The target was the Link domain of mouse neurocan core protein: GGEVFYVGPARRLTLAGARAQCQRQGAALASVGQLHLAWHEGLDQCDPGWLADGSVRYPIQTPRRRCGGPAPGVRTVYRFANRTGFPAPGARFDAYCFR

The starting antibody Fv, numbered sequentially along each chain, was: VH: EVQLVESGGGLVQPGGSLRLSCAASGFTFSSYYMNWVRQAPGKGLEWVSWIIQNGRMKYYADSVKGRFTISRDNAKNSLSLQMNSLRDEDTAVYYCARRNLGDSDGGLDVWGQGTTVTVSS VL: DIQMTQSPSSVSASVGDRVTITCRASQGYYNYLAWYQQKPGKAPKFLIYAASNLYSGVPSRFSGSGSGTDFTLTISSLQPEDFATYYCLQRKGNRYTFGGGTKVEIK

Backbone model:
């Protein structure tokens, strides 16, 4: 079985940087499905991170004002004007990895 | 009413093993993430590990990864820390602590009084 | 990887004084900063969550402020029972990081 884990180095990562960071730890960027499964198992982190599809998301069990809006789930970051949850690949965030 | 009580501390030689336990009462244990935090003599607090509600995901500080295993038994309201390959720097008081839910999430709101582990030749 | 620098390492103050303790994080995770009070031989007690919110039962003389990487705990009028060591705590993802502590001594 694999595990999803969060990587938040001192300097935040571009999408390419996030892929490289996961690889250095013997892992790959987590897929949305892998993060969703971790969320289903109980993972709750208001910590945005890159996923393999280029989205930035965080898993929420307990909704709160600071993150995730009013509903639980694997939530997208709505910080961009188009509200797609897919920042430009050069934008900087932390990452979710899977190994 | 909400209470955490650690046990299992003691004196052990370097390279040895020890298992700590934490008994929980007064709350729905299976609904909370649980943590171990340690404090070396005369030093500050150091986070060791945490475990999600159903026990399937576990996270560790780099200093203990590969040597310590956190686990929980929700039927017995018990948290455990299996410590292997112990070193002098593992000497500390070990606290179990509950992660707060809701708006104060991420905080460790309930702590036990700790159990002392001494690693010495 | 988060490092928390807490200052001062100790402070001596009189009852009634205003005491300010600072915590600087190597990287910011807004509103996840918490403050704890620990008396000798006792487990820490939760004081402040999300940088500025008092935990239930905490006296109003305690307050927190700050965002980004710089955070402050203030005791507006020091009381004898406030003699303790204070720690900040940040969580980022899977990891918690405590500051080094500030010992508050009452003259």
């Amino acid at each position: 079985g694999g595990e999803v884990f969060y990587v938040g180095p001192a300097r935040r990562l571009t999408l390419a940087g996030a892929r490289a960071q996961c690889q250095r730890q013997g892992a790959a960027l987590a897929s949305v499905g892998q993060l969703h499964l971790a969320w289903h198992e109980g993972l709750d982190q208001c910590d945005p991170g890159w996923l393999a599809d280029g989205s930035v998301r965080y898993p929420i069990q307990t909704p709160r004002r600071r993150c995730g809006g009013p509903a639980p789930g694997v939530r997208t970051v709505y910080r961009f004007a188009n509200r797609t949850g897919f920042p430009a690949p050069g934008a900087r965030f932390d990452a979710y990895c899977f190994r | 009413e909400v209470q955490l009580v650690e046990s299992g501390g003691g004196l052990v030689q370097p390279g040895g093993s020890l298992r700590l336990s934490c008994a929980a009462s007064g709350f729905t244990f299976s609904s909370y993430y649980m943590n171990w935090v340690r404090q070396a003599p005369g030093k500050g607090l150091e986070w060791v590990s945490w475990i999600i509600q159903n026990g399937r995901m576990k996270y560790y500080a780099d200093s203990v990864k590969g040597r310590f295993t956190i686990s929980r038994d929700n039927a017995k309201n018990s948290l455990s820390l299996q410590m292997n390959s112990l070193r002098d720097e593992d000497t500390a008081v070990y606290y179990c602590a509950r992660r707060n839910l809701g708006d104060s999430d991420g905080g460790l709101d309930v702590w036990g009084q700790g159990t002392t582990v001494t690693v010495s030749s | 990887d988060i490092q928390m620098t807490q200052s001062p390492s100790s402070v001596s103050a009189s009852v009634g004084d205003r005491v300010t303790i600072t915590c600087r994080a190597s990287q910011g995770y807004y509103n996840y900063l918490a403050w704890y009070q620990q008396k000798p031989g006792k487990a820490p007690k939760f004081l402040i969550y999300a940088a500025s919110n008092l935990y239930s039962g905490v006296p109003s003389r305690f307050s927190g402020s700050g965002s980004g990487t710089d955070f402050t705990l203030t005791i507006s009028s020091l009381q004898p029972e406030d003699f303790a060591t204070y720690y900040c705590l940040q969580r980022k993802g899977n990891r918690y990081t405590f500051g080094g502590g500030t010992k508050v001594e009452i003259k």

All structures and binding effects below were computed, and experiments would be needed to confirm them.

## Trial 1: heavy 104

Heavy p.Ser104Asp, in CDR-H3, gave a large predicted gain and became the baseline, the design to beat. Neither side chain touched the target steadily, so the effect was probably indirect. Elsewhere, light Lys92 gained a hydrogen bond to target Gly8, and light Asn94 to target Tyr6 and Gln45. Extra negative charge may also have suited a loop facing target Arg64, Arg65 and Arg66.

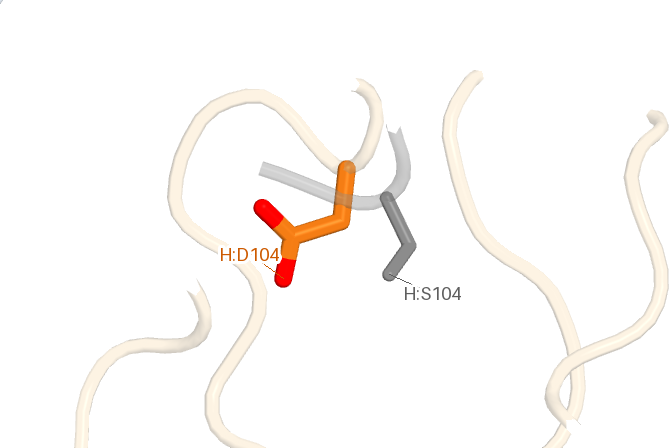
Heavy p.Ser104Asp, old side chain gray and new orange, with no target residue (blue in other close-ups) near enough to draw. Only one of the repeated predictions is pictured each time, with dashes for its possible hydrogen bonds; the discussion ignores those that don't recur across predictions.

## Trial 2: light 30

Light p.Tyr30Ile scored below the baseline. The CDR-L1 tyrosine had rested against target Pro48, whereas isoleucine found no lasting partner. Aromatic rings stack well on proline, which a shorter, branched side chain probably could not match.

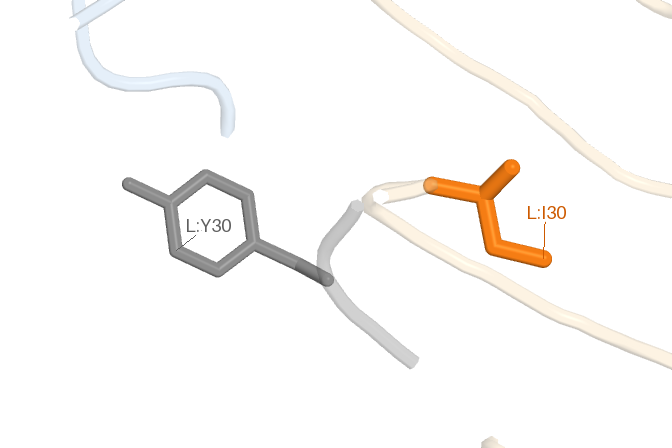
Light p.Tyr30Ile, with the old binder overlaid on the new pose and no target residue within drawing range.

## Trial 3: heavy 99, light 91 and 93

Heavy p.Arg99Tyr / light p.Arg91Ala / light p.Gly93Lys was far inferior by the score. The binder could not be placed reliably. In the baseline's CDR3 loops, heavy Arg99 had hydrogen-bonded to the backbone of target Asp44, while light Arg91 and Gly93 held target Asp47 by a salt bridge and a backbone hydrogen bond, respectively. Disturbing any of these could have contributed.

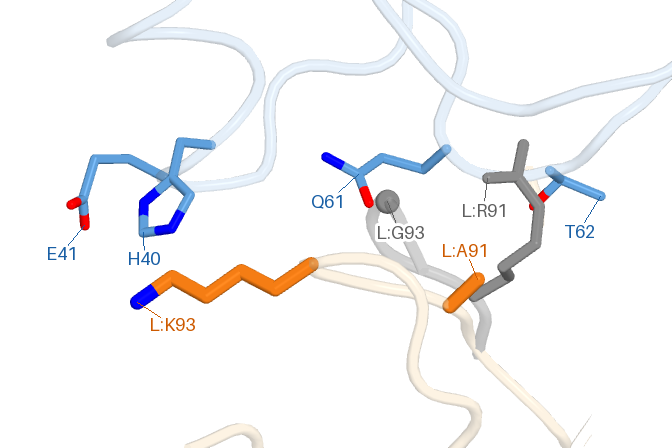
Light p.Gly93Lys / p.Arg91Ala with target His40, Glu41, Gln61 and Thr62, the old binder overlaid on the new pose.

## Trial 4: light 29, 92 and 94

Light p.Tyr29Phe / p.Lys92Tyr / p.Asn94His brought a large predicted loss. No trustworthy complex emerged to show why. Previously, light Tyr29 had hydrogen-bonded to target Tyr6 and Asp47, light Lys92 had paired with target Asp94, and light Asn94 had bonded to target Tyr6 and Gln45. The replacements altered this polar network across CDR-L1 and CDR-L3 at once.

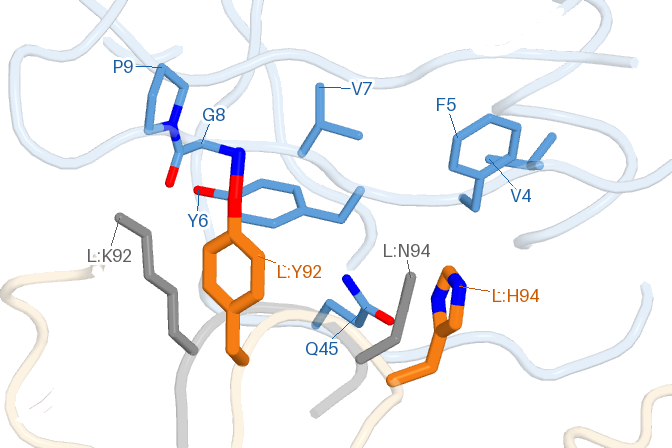
Light p.Lys92Tyr / p.Asn94His beside target Val4 through Pro9 and Gln45.

## Trial 5: heavy 56 and 57, light 91

Predicted affinity was much lower with heavy p.Arg56Lys / heavy p.Met57Leu / light p.Arg91Asp. The binding mode was uncertain. In CDR-H2, heavy Arg56 had paired with target Glu41, and heavy Met57 had touched target Ala38 and Leu43. Both changes there were conservative, so the likeliest cause, though not isolated, was light Asp91, which put a negative charge where arginine had met target Asp47.

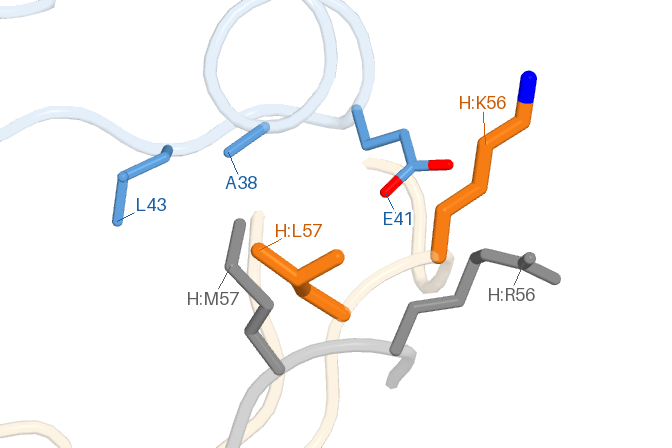
Heavy p.Met57Leu / p.Arg56Lys with target Ala38, Glu41 and Leu43.

## Trial 6: heavy 52, light 30 and 92

Heavy p.Ile52Lys / light p.Tyr30Lys / light p.Lys92His was predicted to be very harmful. Lysines replaced two packing residues, heavy Ile52 against target Glu41 and light Tyr30 against target Pro48. Light His92, mostly uncharged, was also ill suited to keep the salt bridge to target Asp94. Without a dependable model of the complex, these explanations remained tentative.

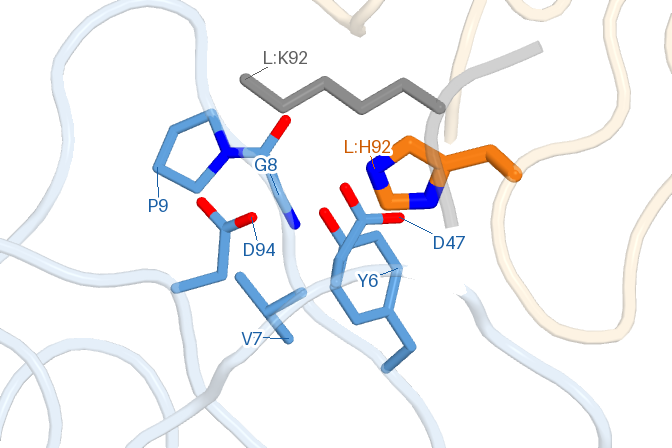
Light p.Lys92His with target Tyr6 through Pro9, Asp47 and Asp94.

## Trial 7: heavy 57, light 29 and 94

Heavy p.Met57Tyr / light p.Tyr29Phe / light p.Asn94His scored about level with the baseline and was not kept. Heavy Tyr57 touched target Glu3, Val4 and Ala38 but left Leu43. Light Phe29, lacking a hydroxyl, lost the bonds to target Tyr6 and Asp47. Light His94 preserved asparagine's hydrogen bonds and added packing against target Phe5 and Tyr6. Gains and losses may have cancelled.

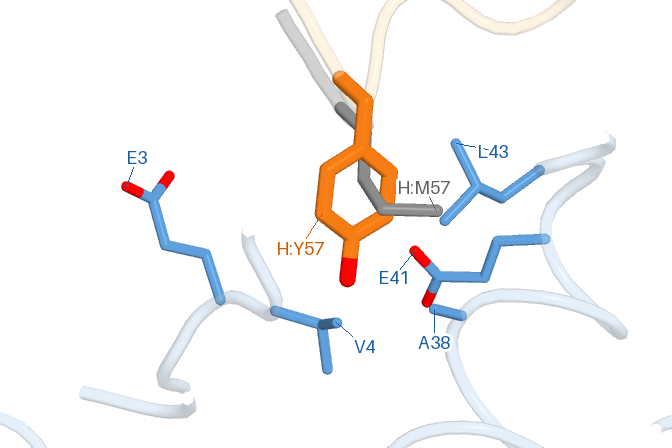
Heavy p.Met57Tyr among target Glu3, Val4, Ala38, Glu41 and Leu43.

## Trial 8: heavy 52, light 92 and 94

A large predicted loss followed heavy p.Ile52Asn / light p.Lys92Ile / light p.Asn94Tyr. The binder shifted, and heavy Asn52 bonded to the backbone of target Glu41 in place of isoleucine's packing. Light Ile92 only grazed target Tyr6, losing lysine's links to target Gly8 and Asp94. Light Tyr94 met target Val4 and Leu43 instead of Tyr6 and Gln45. CDR-L3 had plausibly lost its polar anchoring.

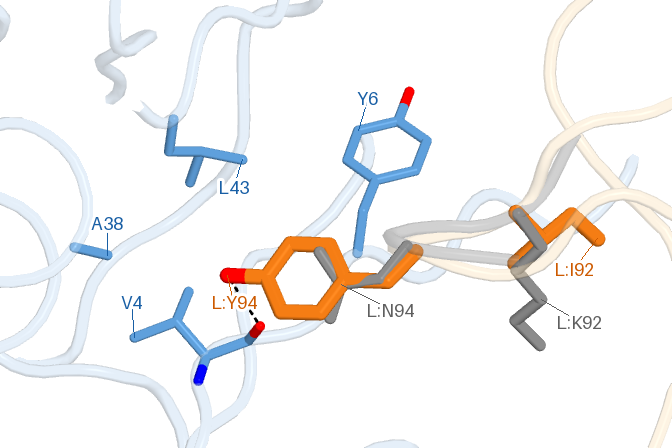
Light p.Asn94Tyr / p.Lys92Ile with target Val4, Tyr6, Ala38 and Leu43, the old binder overlaid on the new pose.

## Trial 9: heavy 57

Alone, heavy p.Met57Tyr was slightly inferior by the score. Tyrosine kept the contact with target Ala38, gave up Leu43 and hydrogen-bonded to the Val4 backbone. Heavy Tyr59 lost its own bond to that backbone, so the new bond appeared to be merely a trade.

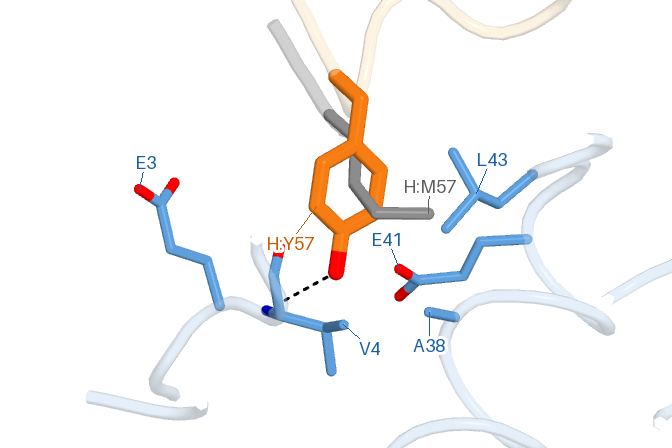
Heavy p.Met57Tyr with target Glu3, Val4, Ala38, Glu41 and Leu43.

## Trial 10: heavy 103 and 105, light 91

Heavy p.Asp103Gln / heavy p.Asp105Glu / light p.Arg91Leu scored far below the baseline. Modelling gave no reliable arrangement. In CDR-H3, the heavy Asp103 backbone had bonded to target Arg66, and heavy Asp105 had paired with target Arg64 and Arg66. Removing one acid, lengthening another and taking away the arginine partner of target Asp47 probably spoiled the charge match.

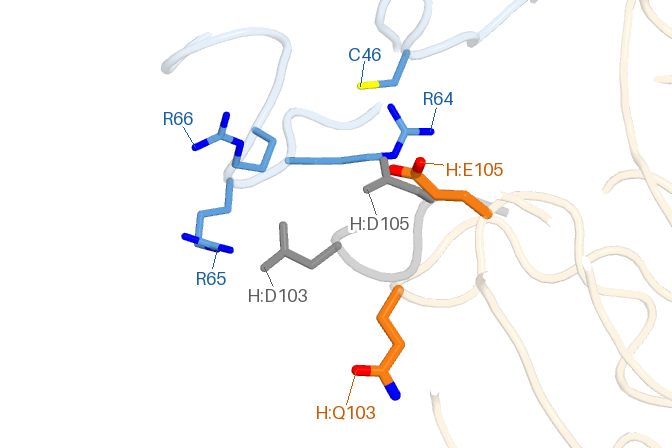
Heavy p.Asp105Glu / p.Asp103Gln near target Cys46, Arg64, Arg65 and Arg66.

## Trial 11: light 94

Light p.Asn94Tyr was predicted to be harmful. Asparagine had hydrogen-bonded to target Gln45 and the Tyr6 backbone, but tyrosine only brushed them. Despite new heavy-chain contacts elsewhere, the ring apparently packed too little to repay the lost bonds.

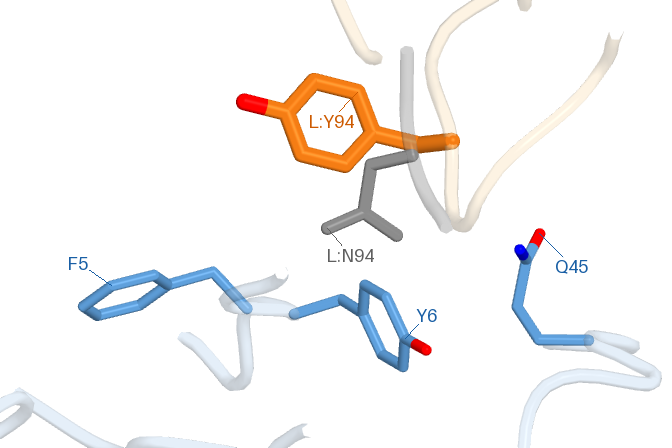
Light p.Asn94Tyr beside target Phe5, Tyr6 and Gln45.

## Trial 12: heavy 56 and 101, light 32

Heavy p.Arg56Lys / heavy p.Leu101Arg / light p.Tyr32Lys was superior by the score and became the baseline. Heavy Lys56 retained the salt bridge to target Glu41. In CDR-H3, heavy Arg101 hydrogen-bonded to target Thr62, where leucine had lacked a stable contact. In CDR-L1, light Lys32 kept tyrosine's bond to the target Cys46 backbone and exchanged packing there for a salt bridge to target Asp47. Either new polar contact could have helped.

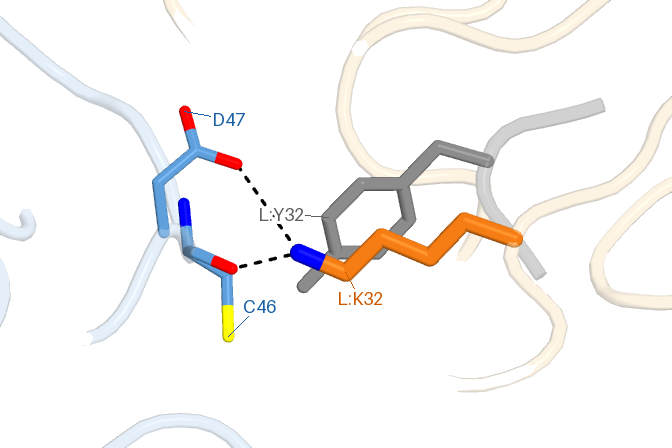
Light p.Tyr32Lys with target Cys46 and Asp47.

## Trial 13: heavy 54, light 31 and 94

Predicted affinity was higher with heavy p.Asn54Thr / light p.Asn31Trp / light p.Asn94Phe, and all three were carried forward. Heavy Thr54, in CDR-H2, kept the bond to the backbone of target Glu41 but not to its side chain. Light position 31 made no steady contact before or after. Light Asn94 had by now only skimmed the target, whereas phenylalanine nestled against target Phe5, Tyr6, Leu43 and Gln45.

Covering this largely hydrophobic patch plausibly helped, although the replacement was not tested alone. Tyrosine's earlier loss here may have reflected its hydroxyl, or a baseline in which asparagine still made hydrogen bonds.

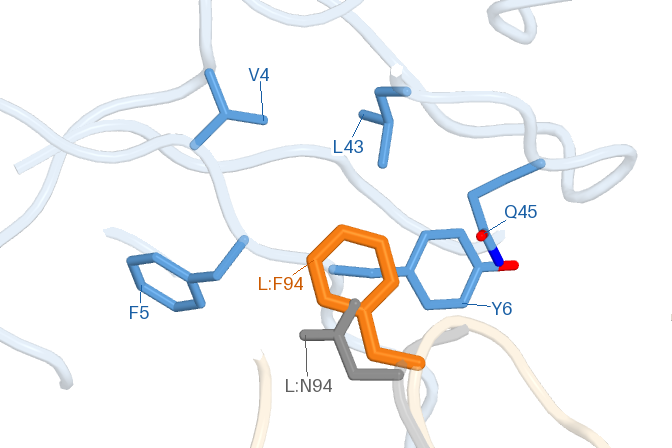
Light p.Asn94Phe with target Val4, Phe5, Tyr6, Leu43 and Gln45.

## Trial 14: light 92

Light p.Lys92Tyr was predicted to be harmless but no better, so the baseline stood. Both side chains lay against target Gly8. Tyrosine replaced lysine's bond to the target Pro9 backbone with bonds to target Arg12 and Asp94, suggesting that positive charge was dispensable here.

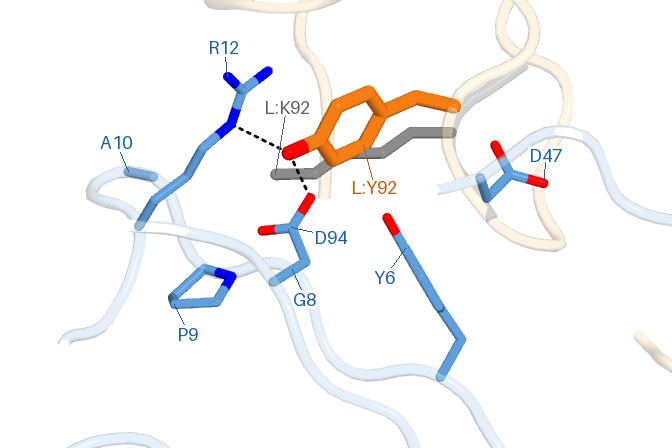
Light p.Lys92Tyr with target residues including Gly8, Pro9, Arg12 and Asp94.

## Trial 15: heavy 56 and 105, light 93

Heavy p.Lys56Leu / heavy p.Asp105Tyr / light p.Gly93Ile produced a large predicted loss. Heavy Leu56 still touched target Glu41. Heavy Tyr105 lay against target Arg64 and bonded to the Arg65 backbone, but forfeited the Arg64 salt bridge. Light Ile93 contacted target Tyr6 and Val7 in place of glycine's backbone bonds to target Gln45 and Asp47. The added packing seemingly could not replace those polar links.

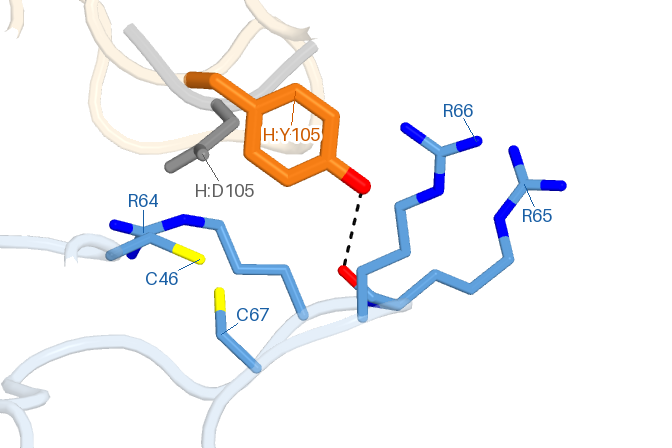
Heavy p.Asp105Tyr with target Cys46 and Arg64 through Cys67.

## Trial 16: heavy 53, 54 and 57

Heavy p.Gln53Gly / p.Thr54Gly / p.Met57Phe scored below the baseline. The glycines lost hydrogen bonds to the backbones of target Gly42 and Glu41, respectively, and may have loosened CDR-H2. Heavy Phe57 kept target Leu43 and added Val4, apparently too little to compensate.

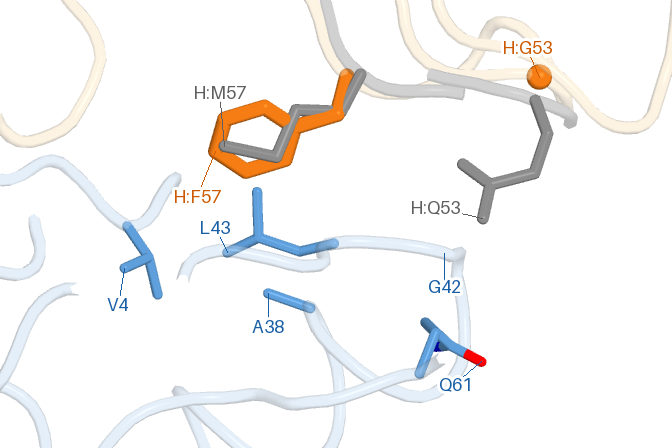
Heavy p.Met57Phe / p.Gln53Gly with target Val4, Ala38, Gly42, Leu43 and Gln61.

## Trial 17: light 93

With light p.Gly93Val alone, predicted affinity was far lower. Glycine's backbone bonds to target Gln45 and Asp47 disappeared, valine scarcely reached target Tyr6, and the binder shifted. A side chain here probably kept the CDR-L3 backbone from approaching closely enough.

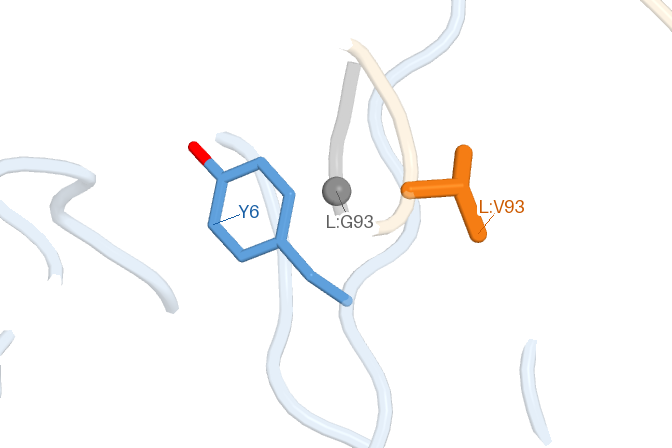
Light p.Gly93Val with target Tyr6, the old binder overlaid on the new pose.

## Trial 18: heavy 33 and 56, light 93

Heavy p.Tyr33Leu / heavy p.Lys56Asp / light p.Gly93Thr was far inferior by the score. No convincing placement was found. Heavy Tyr33, in CDR-H1, had hydrogen-bonded to target Asp44 and Gln45, which leucine's side chain could not do. Heavy Asp56 risked repelling target Glu41, where lysine had rested, and light Thr93 was branched like valine. Each could have contributed.

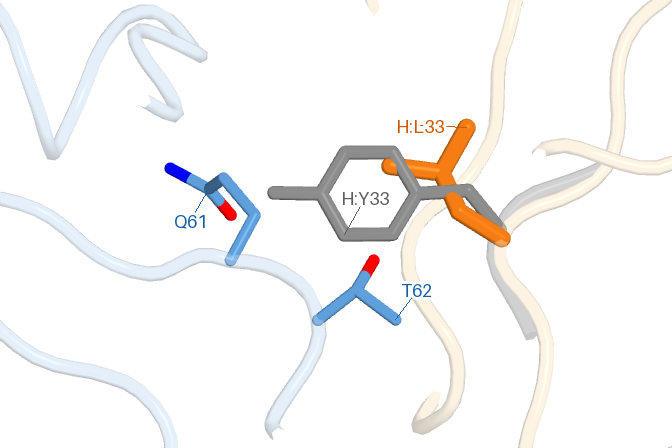
Heavy p.Tyr33Leu with target Gln61 and Thr62, the old binder overlaid on the new pose.

## What the predictions favored

The best design came from trial 13 and scored far above the start: VH: EVQLVESGGGLVQPGGSLRLSCAASGFTFSSYYMNWVRQAPGKGLEWVSWIIQTGKMKYYADSVKGRFTISRDNAKNSLSLQMNSLRDEDTAVYYCARRNRGDDDGGLDVWGQGTTVTVSS VL: DIQMTQSPSSVSASVGDRVTITCRASQGYYWKLAWYQQKPGKAPKFLIYAASNLYSGVPSRFSGSGSGTDFTLTISSLQPEDFATYYCLQRKGFRYTFGGGTKVEIK

It carried heavy p.Asn54Thr / p.Arg56Lys / p.Leu101Arg / p.Ser104Asp and light p.Asn31Trp / p.Tyr32Lys / p.Asn94Phe.

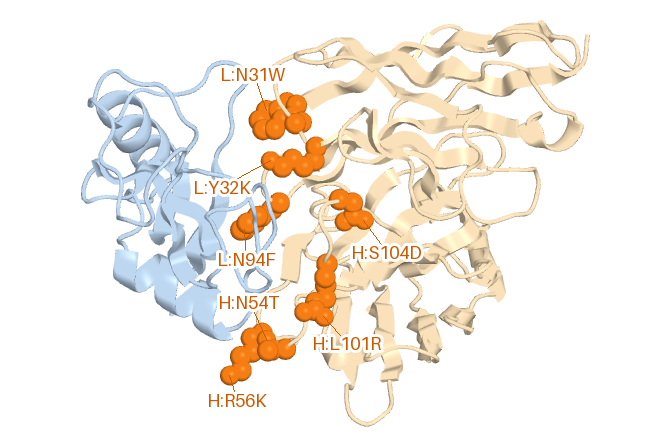
The final complex, target pale blue and binder pale orange, with side chains that differ from the start as orange spheres.

On the heavy chain, the predictions favored aspartates at 103 to 105 in the loop facing target Arg64 to Arg66, although Asp104 made no steady contact itself. Heavy Tyr33 and Arg99 supplied hydrogen bonds to target Asp44 and Gln45, polar side chains at heavy 53 and 54 met the backbone of target Gly42 and Glu41, and heavy Met57 covered target Leu43.

On the light chain, they favored glycine at 93, bonding to target Gln45 and Asp47, and arginine at 91, pairing with that aspartate. Light 92 accepted lysine or tyrosine, and light 30 preferred tyrosine to isoleucine. Light Lys32 beside target Cys46 and light Phe94 on the hydrophobic patch were supported only in combinations.

The predictions argued against bulk at light 93 and tyrosine at light 94. Less directly, through combined replacements, they also disfavored glycines at heavy 53 and 54 and removing the charged partners of target Asp47 and Arg64.